Editing a nanobody against DNA polymerase III subunit delta

An arginine on a helix, with an asparagine on either side, is our landmark on today's target, the delta subunit of DNA polymerase III from Alphaproteobacteria.

Here is the target sequence, possibly a single domain: MSELFSLVAELRRPRLLIRAARAGLQEYNRNRDLKRLTRLADAPSPDRALRLLIEEEARIEATRKAGEAGYSLSRHIELLIAMMGELRLLPRPNGA

And here is our starting nanobody: EVQLVESGGGLVQAGGSLRLSCVASGITLQRRNDAWYRQPPGNERDWVATIDDVGQTYADSVKGRFTVSRDNAKNTLYLQMNSLEPEDTATYYCWDSNRRIWGQGTLVTVSS

The predicted pose of the binder on its target:
């Protein structure tokens, strides 16, 4: 649980991407969005969803840094939105 | 002041049913991602179910047996638990993702 908070907090991404993702967070709905983003039949637990999203976001970030023609800005922002949304569903560690 | 208060727990025989309630004050549950978690004795809190404006999601271990719902007029989150098993014994908590707060919990004990 707490390692997921650390993993997300340590992400270094362009400020405009982070701002766009925060702006979209208010409209995030996991039952609408996660099946597409995780490619699962049903939306998974918040912990599993966040782990899958972190992996996919890392892959798309690599394509952004490499300048690959297949990079999708909109998909990258959607992944970041979902990561923030799922993190909000995780309870804070004890002692926080 | 914001509070979540769970109730409805108790002792029940395996195969039985219980309905848990979580009454919110100081916040509105409507249009939010709300969740039930449970903490079995001596274990970490496990996710049980989530509800939002579109629908509900459930942990694999409770699918088909538990139903989460929300009554916006009463500002109350519910968890209907059917076909209870001893493995469902836990303290059940509601969680609000916006304020990131817990209720105090309600104990469910399922006897074999």
């Amino acid at each position: 649980m707490s390692e997921l908070f650390s993993l997300v907090a340590e992400l270094r991404r362009p400020r405009l991407l982070i701002r766009a993702a925060r702006a979209g967070l208010q409209e995030y709905n996991r039952n609408r969005d996660l099946k597409r983003l995780t490619r699962l039949a049903d939306a998974p637990s918040p912990d599993r969803a966040l782990r899958l999203l972190i992996e996919e976001e890392a892959r798309i970030e690599a394509t952004r840094k490499a300048g690959e023609a297949g990079y999708s800005l909109s998909r990258h922002i959607e992944l970041l939105i979902a990561m923030m949304g799922e993190l909000r569903l995780l309870p804070r560690p004890n002692g926080a | 002041e914001v509070q979540l208060v769970e109730s409805g727990g108790g002792l029940v025989q395996a195969g039985g049913s219980l309905r848990l309630s979580c009454v919110a004050s100081g916040i509105t549950l409507q249009r939010r991602n709300d969740a039930w978690y449970r903490q079995p004795p001596g274990n970490e809190r496990d996710w049980v179910a989530t509800i939002d404006d579109v629908g509900q999601t459930y942990a694999d271990s409770v699918k088909g047996r538990f139903t989460v719902s929300r009554d916006n007029a009463k500002n109350t989150l519910y968890l209907q638990m059917n076909s209870l098993e001893p493995e469902d014994t836990a303290t059940y908590y509601c969680w609000d993702s916006n304020r990131r707060i817990w209720g105090q919990g309600t104990l469910v004990t399922v006897s074999s």

All the structures and binding effects I describe come from computer prediction, and none from a laboratory experiment. Residues are numbered sequentially along each chain, without an antibody scheme. Each step edits the best design so far.

1. We begin with T57S in the binder's CDR2 loop. The starting design has no reliable placement on the target, so Thr57 has no contacts to report. The edit comes out far ahead in the prediction, and we keep it. Ser57 hydrogen-bonds to target Arg30 and Asn31. Shedding threonine's methyl group probably lets the hydroxyl reach these polar helix residues.

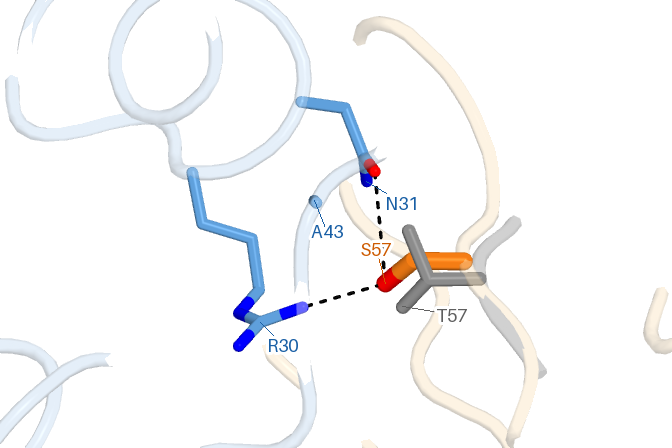
T57S is shown with the old side chain in gray, the new in orange, and target Arg30, Asn31 and Ala43 in blue. In every panel, a dashed line is a polar contact in that particular model; the description keeps to bonds found in a majority of the models.

2. Next is T50I/D52G/G55L/S97P. In CDR2, Thr50 rests against target Arg30 and Leu89, Asp52 hydrogen-bonds to target Arg30 and Asn31, and Gly55's backbone bonds to that same asparagine. In CDR3, Ser97 lies against target Arg88 and Leu89. The modelled interface deteriorates sharply, and we drop the edits. No dependable pose remains. Lost hydrogen bonds could be responsible, though no single edit can be blamed.

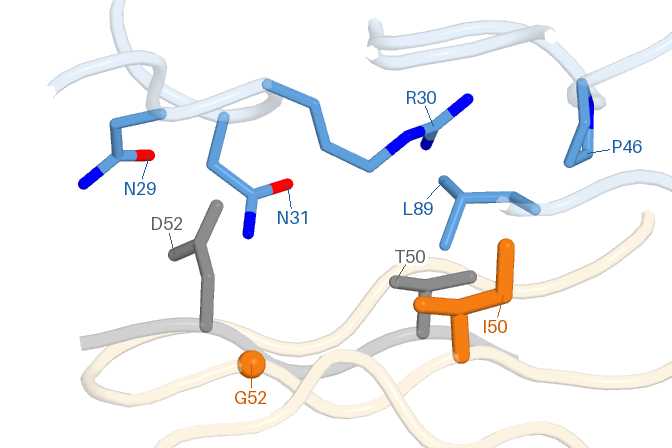
T50I and D52G appear with target Asn29, Arg30, Asn31 and Leu89.

3. Now take G55N alone, at the glycine whose backbone bonds to target Asn31. It falls far behind in the prediction and is discarded. The binder no longer settles convincingly, perhaps because this version of the loop needs glycine's flexibility.

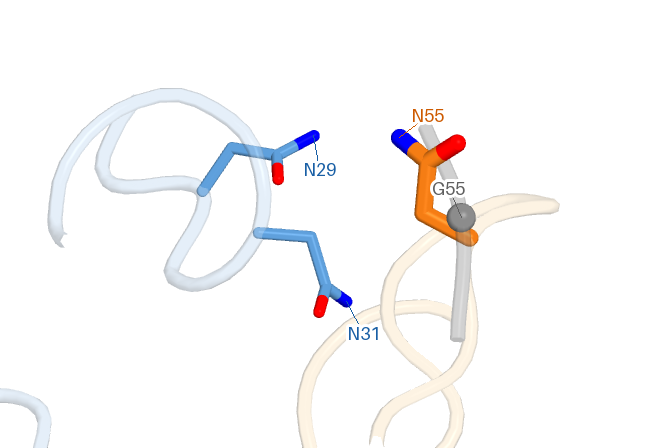
G55N appears with target Asn29 and Asn31.

4. Consider D53G/V54G/G55N/R100N. Binder Asp53 hydrogen-bonds to target Asn29, Val54 leans on target Asn29 and Arg32, and Gly55 bonds to target Asn31. In CDR3, Arg100 sits near target Arg92, another positive charge. The modelled interface improves, and all four edits stay. The pose shifts: the new glycines make no lasting contact, Asn55 bonds to target Asn29, and binder Gln56's backbone picks up target Asn31. Asn100 lies against target Arg92 and hydrogen-bonds to its backbone. Relief of repulsion may help, and the neighboring glycines may explain why Asn55 is now tolerated, but neither effect is isolated.

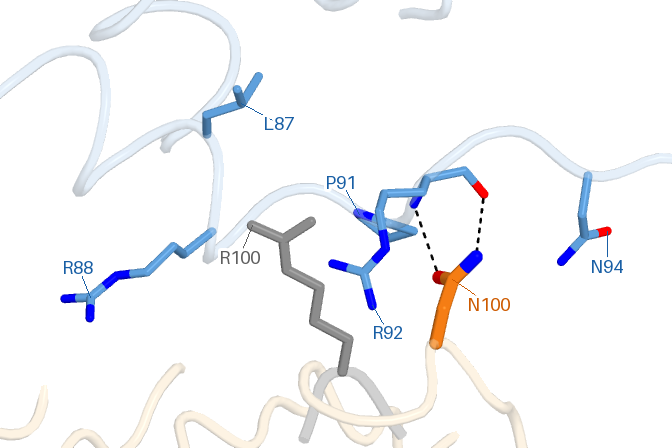
R100N is drawn with target Arg88, Pro91, Arg92 and Asn94.

5. N98E changes a CDR3 residue that only grazes target Arg92. The prediction comes out level, so Asn98 stays. Glutamate also just grazes the arginine, apparently too loosely for the opposite charges to matter.

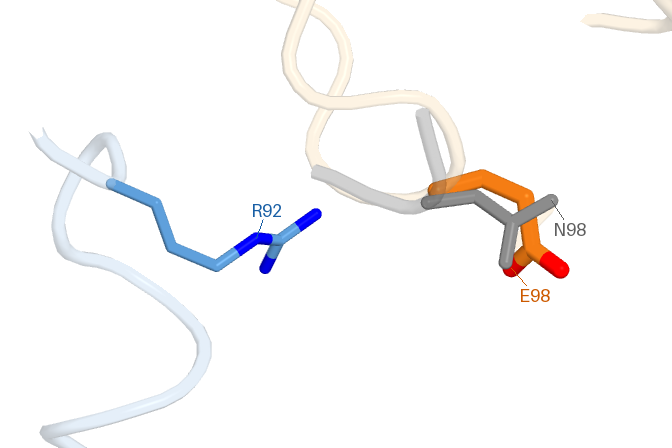
N98E is shown with target Arg92.

6. Q56P replaces the CDR2 glutamine whose backbone bonds to target Asn31. The modelled interface is essentially unchanged, and the edit is set aside. Proline keeps that bond, presumably through its carbonyl, since it has no amide hydrogen. Binder Asn55 loses its bond to target Asn29 at no evident cost.

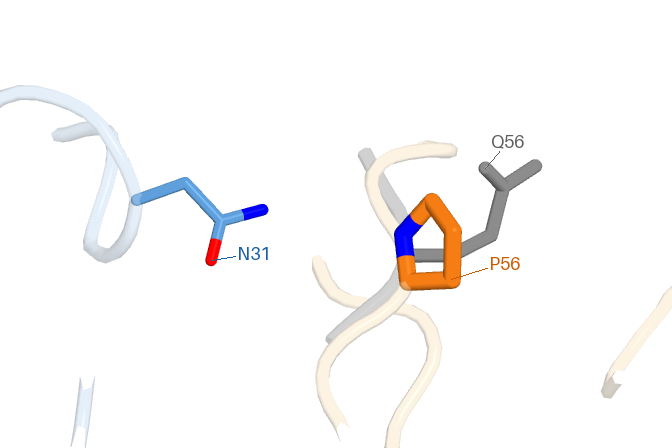
Q56P is shown with target Asn31.

7. We turn to T50V/D52V/R99H/N100Y. Binder Thr50 rests on target Leu89, Asp52 brushes target Arg88, and Arg99 brushes target Arg92, whose backbone bonds to binder Asn100. This set lands far behind in the prediction and is dropped. It has no trustworthy pose. A bulky tyrosine may be unable to replace Asn100's hydrogen bond, though the other edits could matter as much.

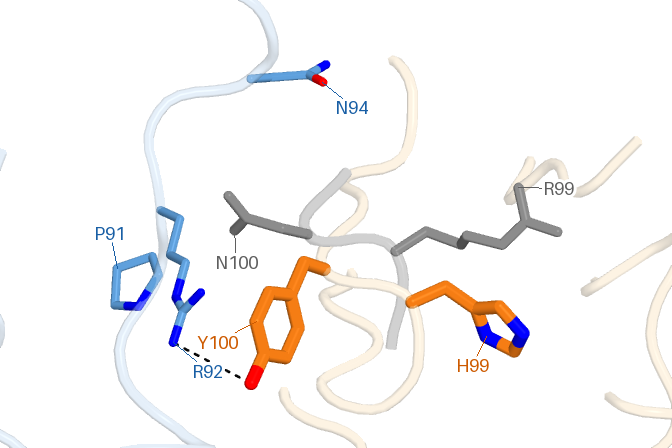
N100Y and R99H appear with target Pro91, Arg92 and Asn94.

8. In CDR1, N33A shortens a side chain lying against target Leu89. The design comes out ahead in the prediction, and we carry it forward. Ala33 hardly reaches that leucine, and binder Tyr37 loses its bond to the leucine's backbone. Meanwhile, framework Trp47 and Lys63 gain contact with target Pro44 and Asp42, respectively. The smaller residue may let the framework settle against that target loop.

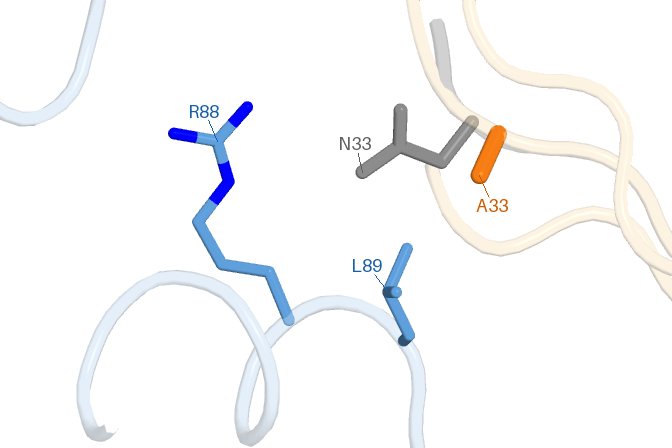
N33A is drawn with target Arg88 and Leu89.

9. N98E returns in this new background, where Asn98 still skims target Arg92. The prediction holds steady, and we leave the edit out. Glu98's contact is just as faint, which probably explains the tie.

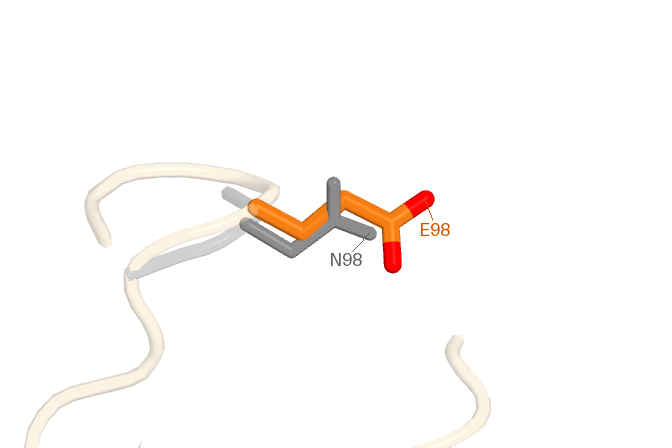
N98E is shown with no target residue near enough to draw.

10. Now comes R31N/D34L/N55D/Q56P. Binder Arg31 and Asp34, in CDR1, have no stable target contact, while Asn55 and Gln56 bond to target Asn29 and Asn31, respectively. The modelled interface neither improves nor deteriorates, so nothing is adopted. The CDR1 positions stay unengaged, and Asp55 and Pro56 both bond to target Asn31 through their backbones. Such reliance on backbone may explain the tolerance for different side chains.

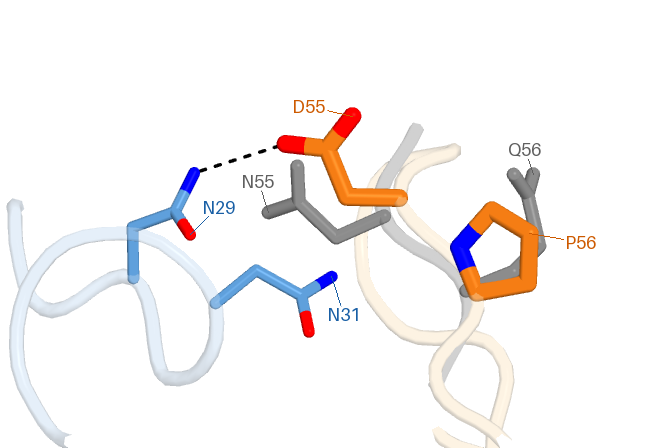
N55D and Q56P appear with target Asn29 and Asn31.

11. Take A33G/D52Q/S57M/Y58W. Binder Ala33 and Asp52 lightly touch target Leu89, Ser57 bonds to target Arg30, and Tyr58 grazes target Ala43. The prediction puts this design far behind, and we discard it. Met57 lies against the arginine without a hydrogen bond, the other edited residues disengage, and the framework leaves target Pro44 and Asp42. Losing serine's hydroxyl is one plausible cause.

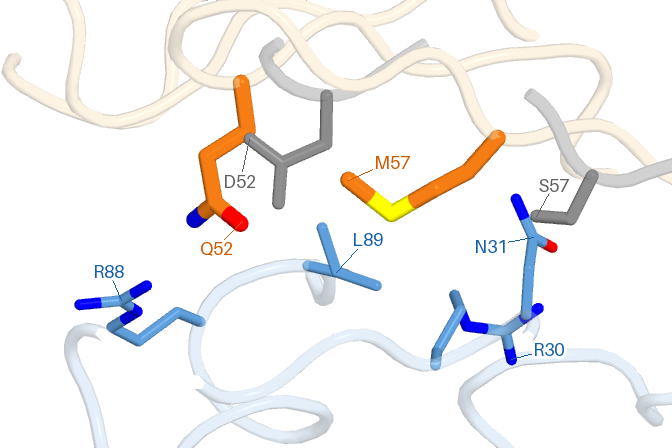
S57M and D52Q appear with target Arg30, Asn31, Arg88 and Leu89.

12. Here is D52T/S57N/S97L/R99Y. Binder Asp52 skims target Leu89, and Ser57 bonds to target Arg30. Ser97's backbone bonds to target Arg92, which binder Arg99 brushes. The modelled interface deteriorates badly, so these edits go. No reliable pose emerges. Larger side chains at 57 and 97 might disturb both hydrogen-bonding sites, but we have no contacts to confirm it.

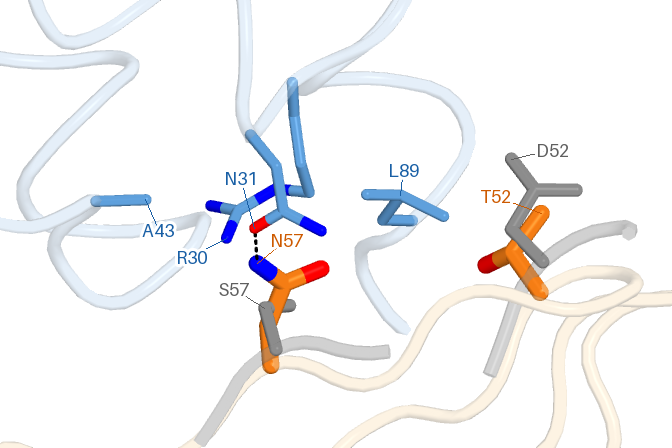
S57N and D52T appear with target Arg30, Asn31, Ala43 and Leu89.

13. L29I alters a CDR1 residue with no regular partner on the target. The prediction is about even, and Leu29 remains. Isoleucine finds no partner either, which likely explains the indifference.

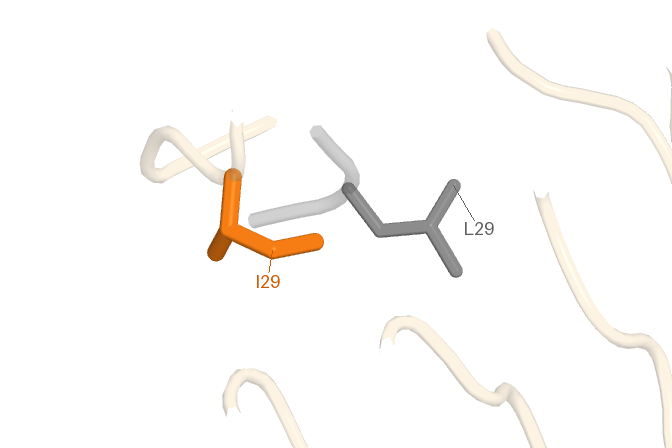
L29I is shown with the old binder laid onto the new pose and no target residue near enough to draw.

14. Next, L29I/D34M/Q56P/S57Y. Binder Leu29 and Asp34 are unengaged, while Gln56 and Ser57 bond to target Asn31 and Arg30, respectively. The design comes out far behind in the prediction and is not kept. Tyr57 presses against both target residues without hydrogen bonding, Pro56 scarcely reaches the asparagine, and the framework leaves target Pro44 and Asp42. A new salt bridge from binder Asp52 to target Arg88 apparently cannot compensate.

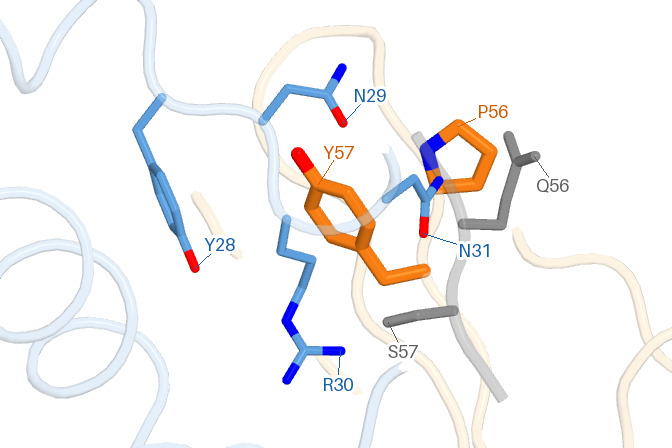
S57Y and Q56P appear with target Tyr28, Asn29, Arg30 and Asn31.

15. S57Y alone replaces the serine bonded to target Arg30. The modelled interface deteriorates steeply, and serine stays. Tyrosine again trades the hydrogen bond for packing against target Arg30 and Asn31, and the same framework contacts vanish. This edit could therefore account for the previous result, its ring perhaps wedging the binder out of position.

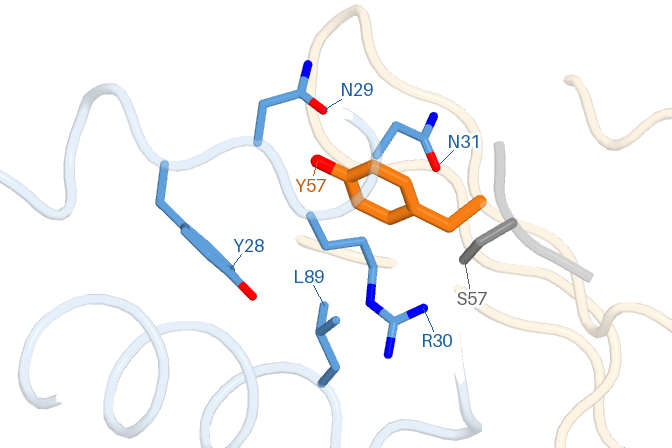
S57Y is drawn with target Tyr28, Asn29, Arg30, Asn31 and Leu89.

16. Consider Q30S/D34N/Q56P/N98E. Binder Gln30 and Asp34 make no lasting contact, Gln56's backbone bonds to target Asn31, and Asn98 grazes target Arg92. The modelled interface improves, and we keep all four edits. Ser30 and Asn34 remain unengaged, Pro56 holds the backbone bond, and Glu98 still only grazes. The contacts don't explain this gain, and Q56P and N98E were each neutral alone.

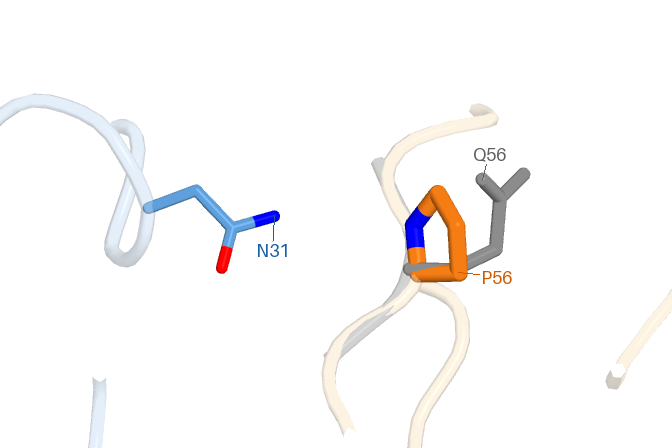
Q56P is drawn with target Asn31.

That gives us the best design overall, Q30S/N33A/D34N/D53G/V54G/G55N/Q56P/T57S/N98E/R100N. It comes out far ahead of the start, with a confidently predicted interface.

Its sequence is: EVQLVESGGGLVQAGGSLRLSCVASGITLSRRANAWYRQPPGNERDWVATIDGGNPSYADSVKGRFTVSRDNAKNTLYLQMNSLEPEDTATYYCWDSERNIWGQGTLVTVSS

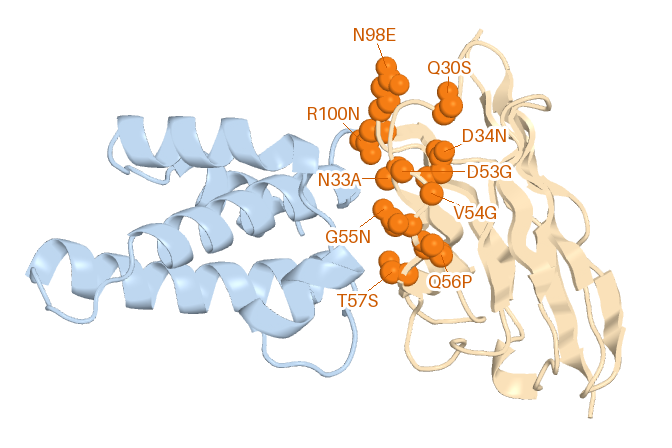
The whole final complex shows the target in pale blue, the binder in pale orange, and side chains that differ from the start as orange spheres.

So what does this target want from a binder? Above all, the predictions favor a small, unbranched hydroxyl side chain at binder position 57, where serine hydrogen-bonds to target Arg30. Next door, position 56 offers its backbone to target Asn31, and either glutamine or proline serves.

At target Leu89 through Arg92, the favored design combines aromatic packing with neutral polar residues. Binder Tyr37, Trp95 and Trp102 gather on target Pro91, with Trp95 also covering target Leu89 and Leu90, although no step tests these aromatics. Binder Ser97 and Asn100 hydrogen-bond to target Arg92. The predictions also prefer alanine to asparagine at binder position 33, possibly because it helps seat the framework, where Trp47 finally covers target Pro44 through Pro46 and Lys63 forms a salt bridge with target Asp42.

As for what to avoid in the binder, the predictions disfavor branching or bulk at 57, and asparagine at 55 in the original loop, without glycines beside it. More tentatively, since the evidence comes from grouped edits, they disfavor a positive charge or a large ring at 100.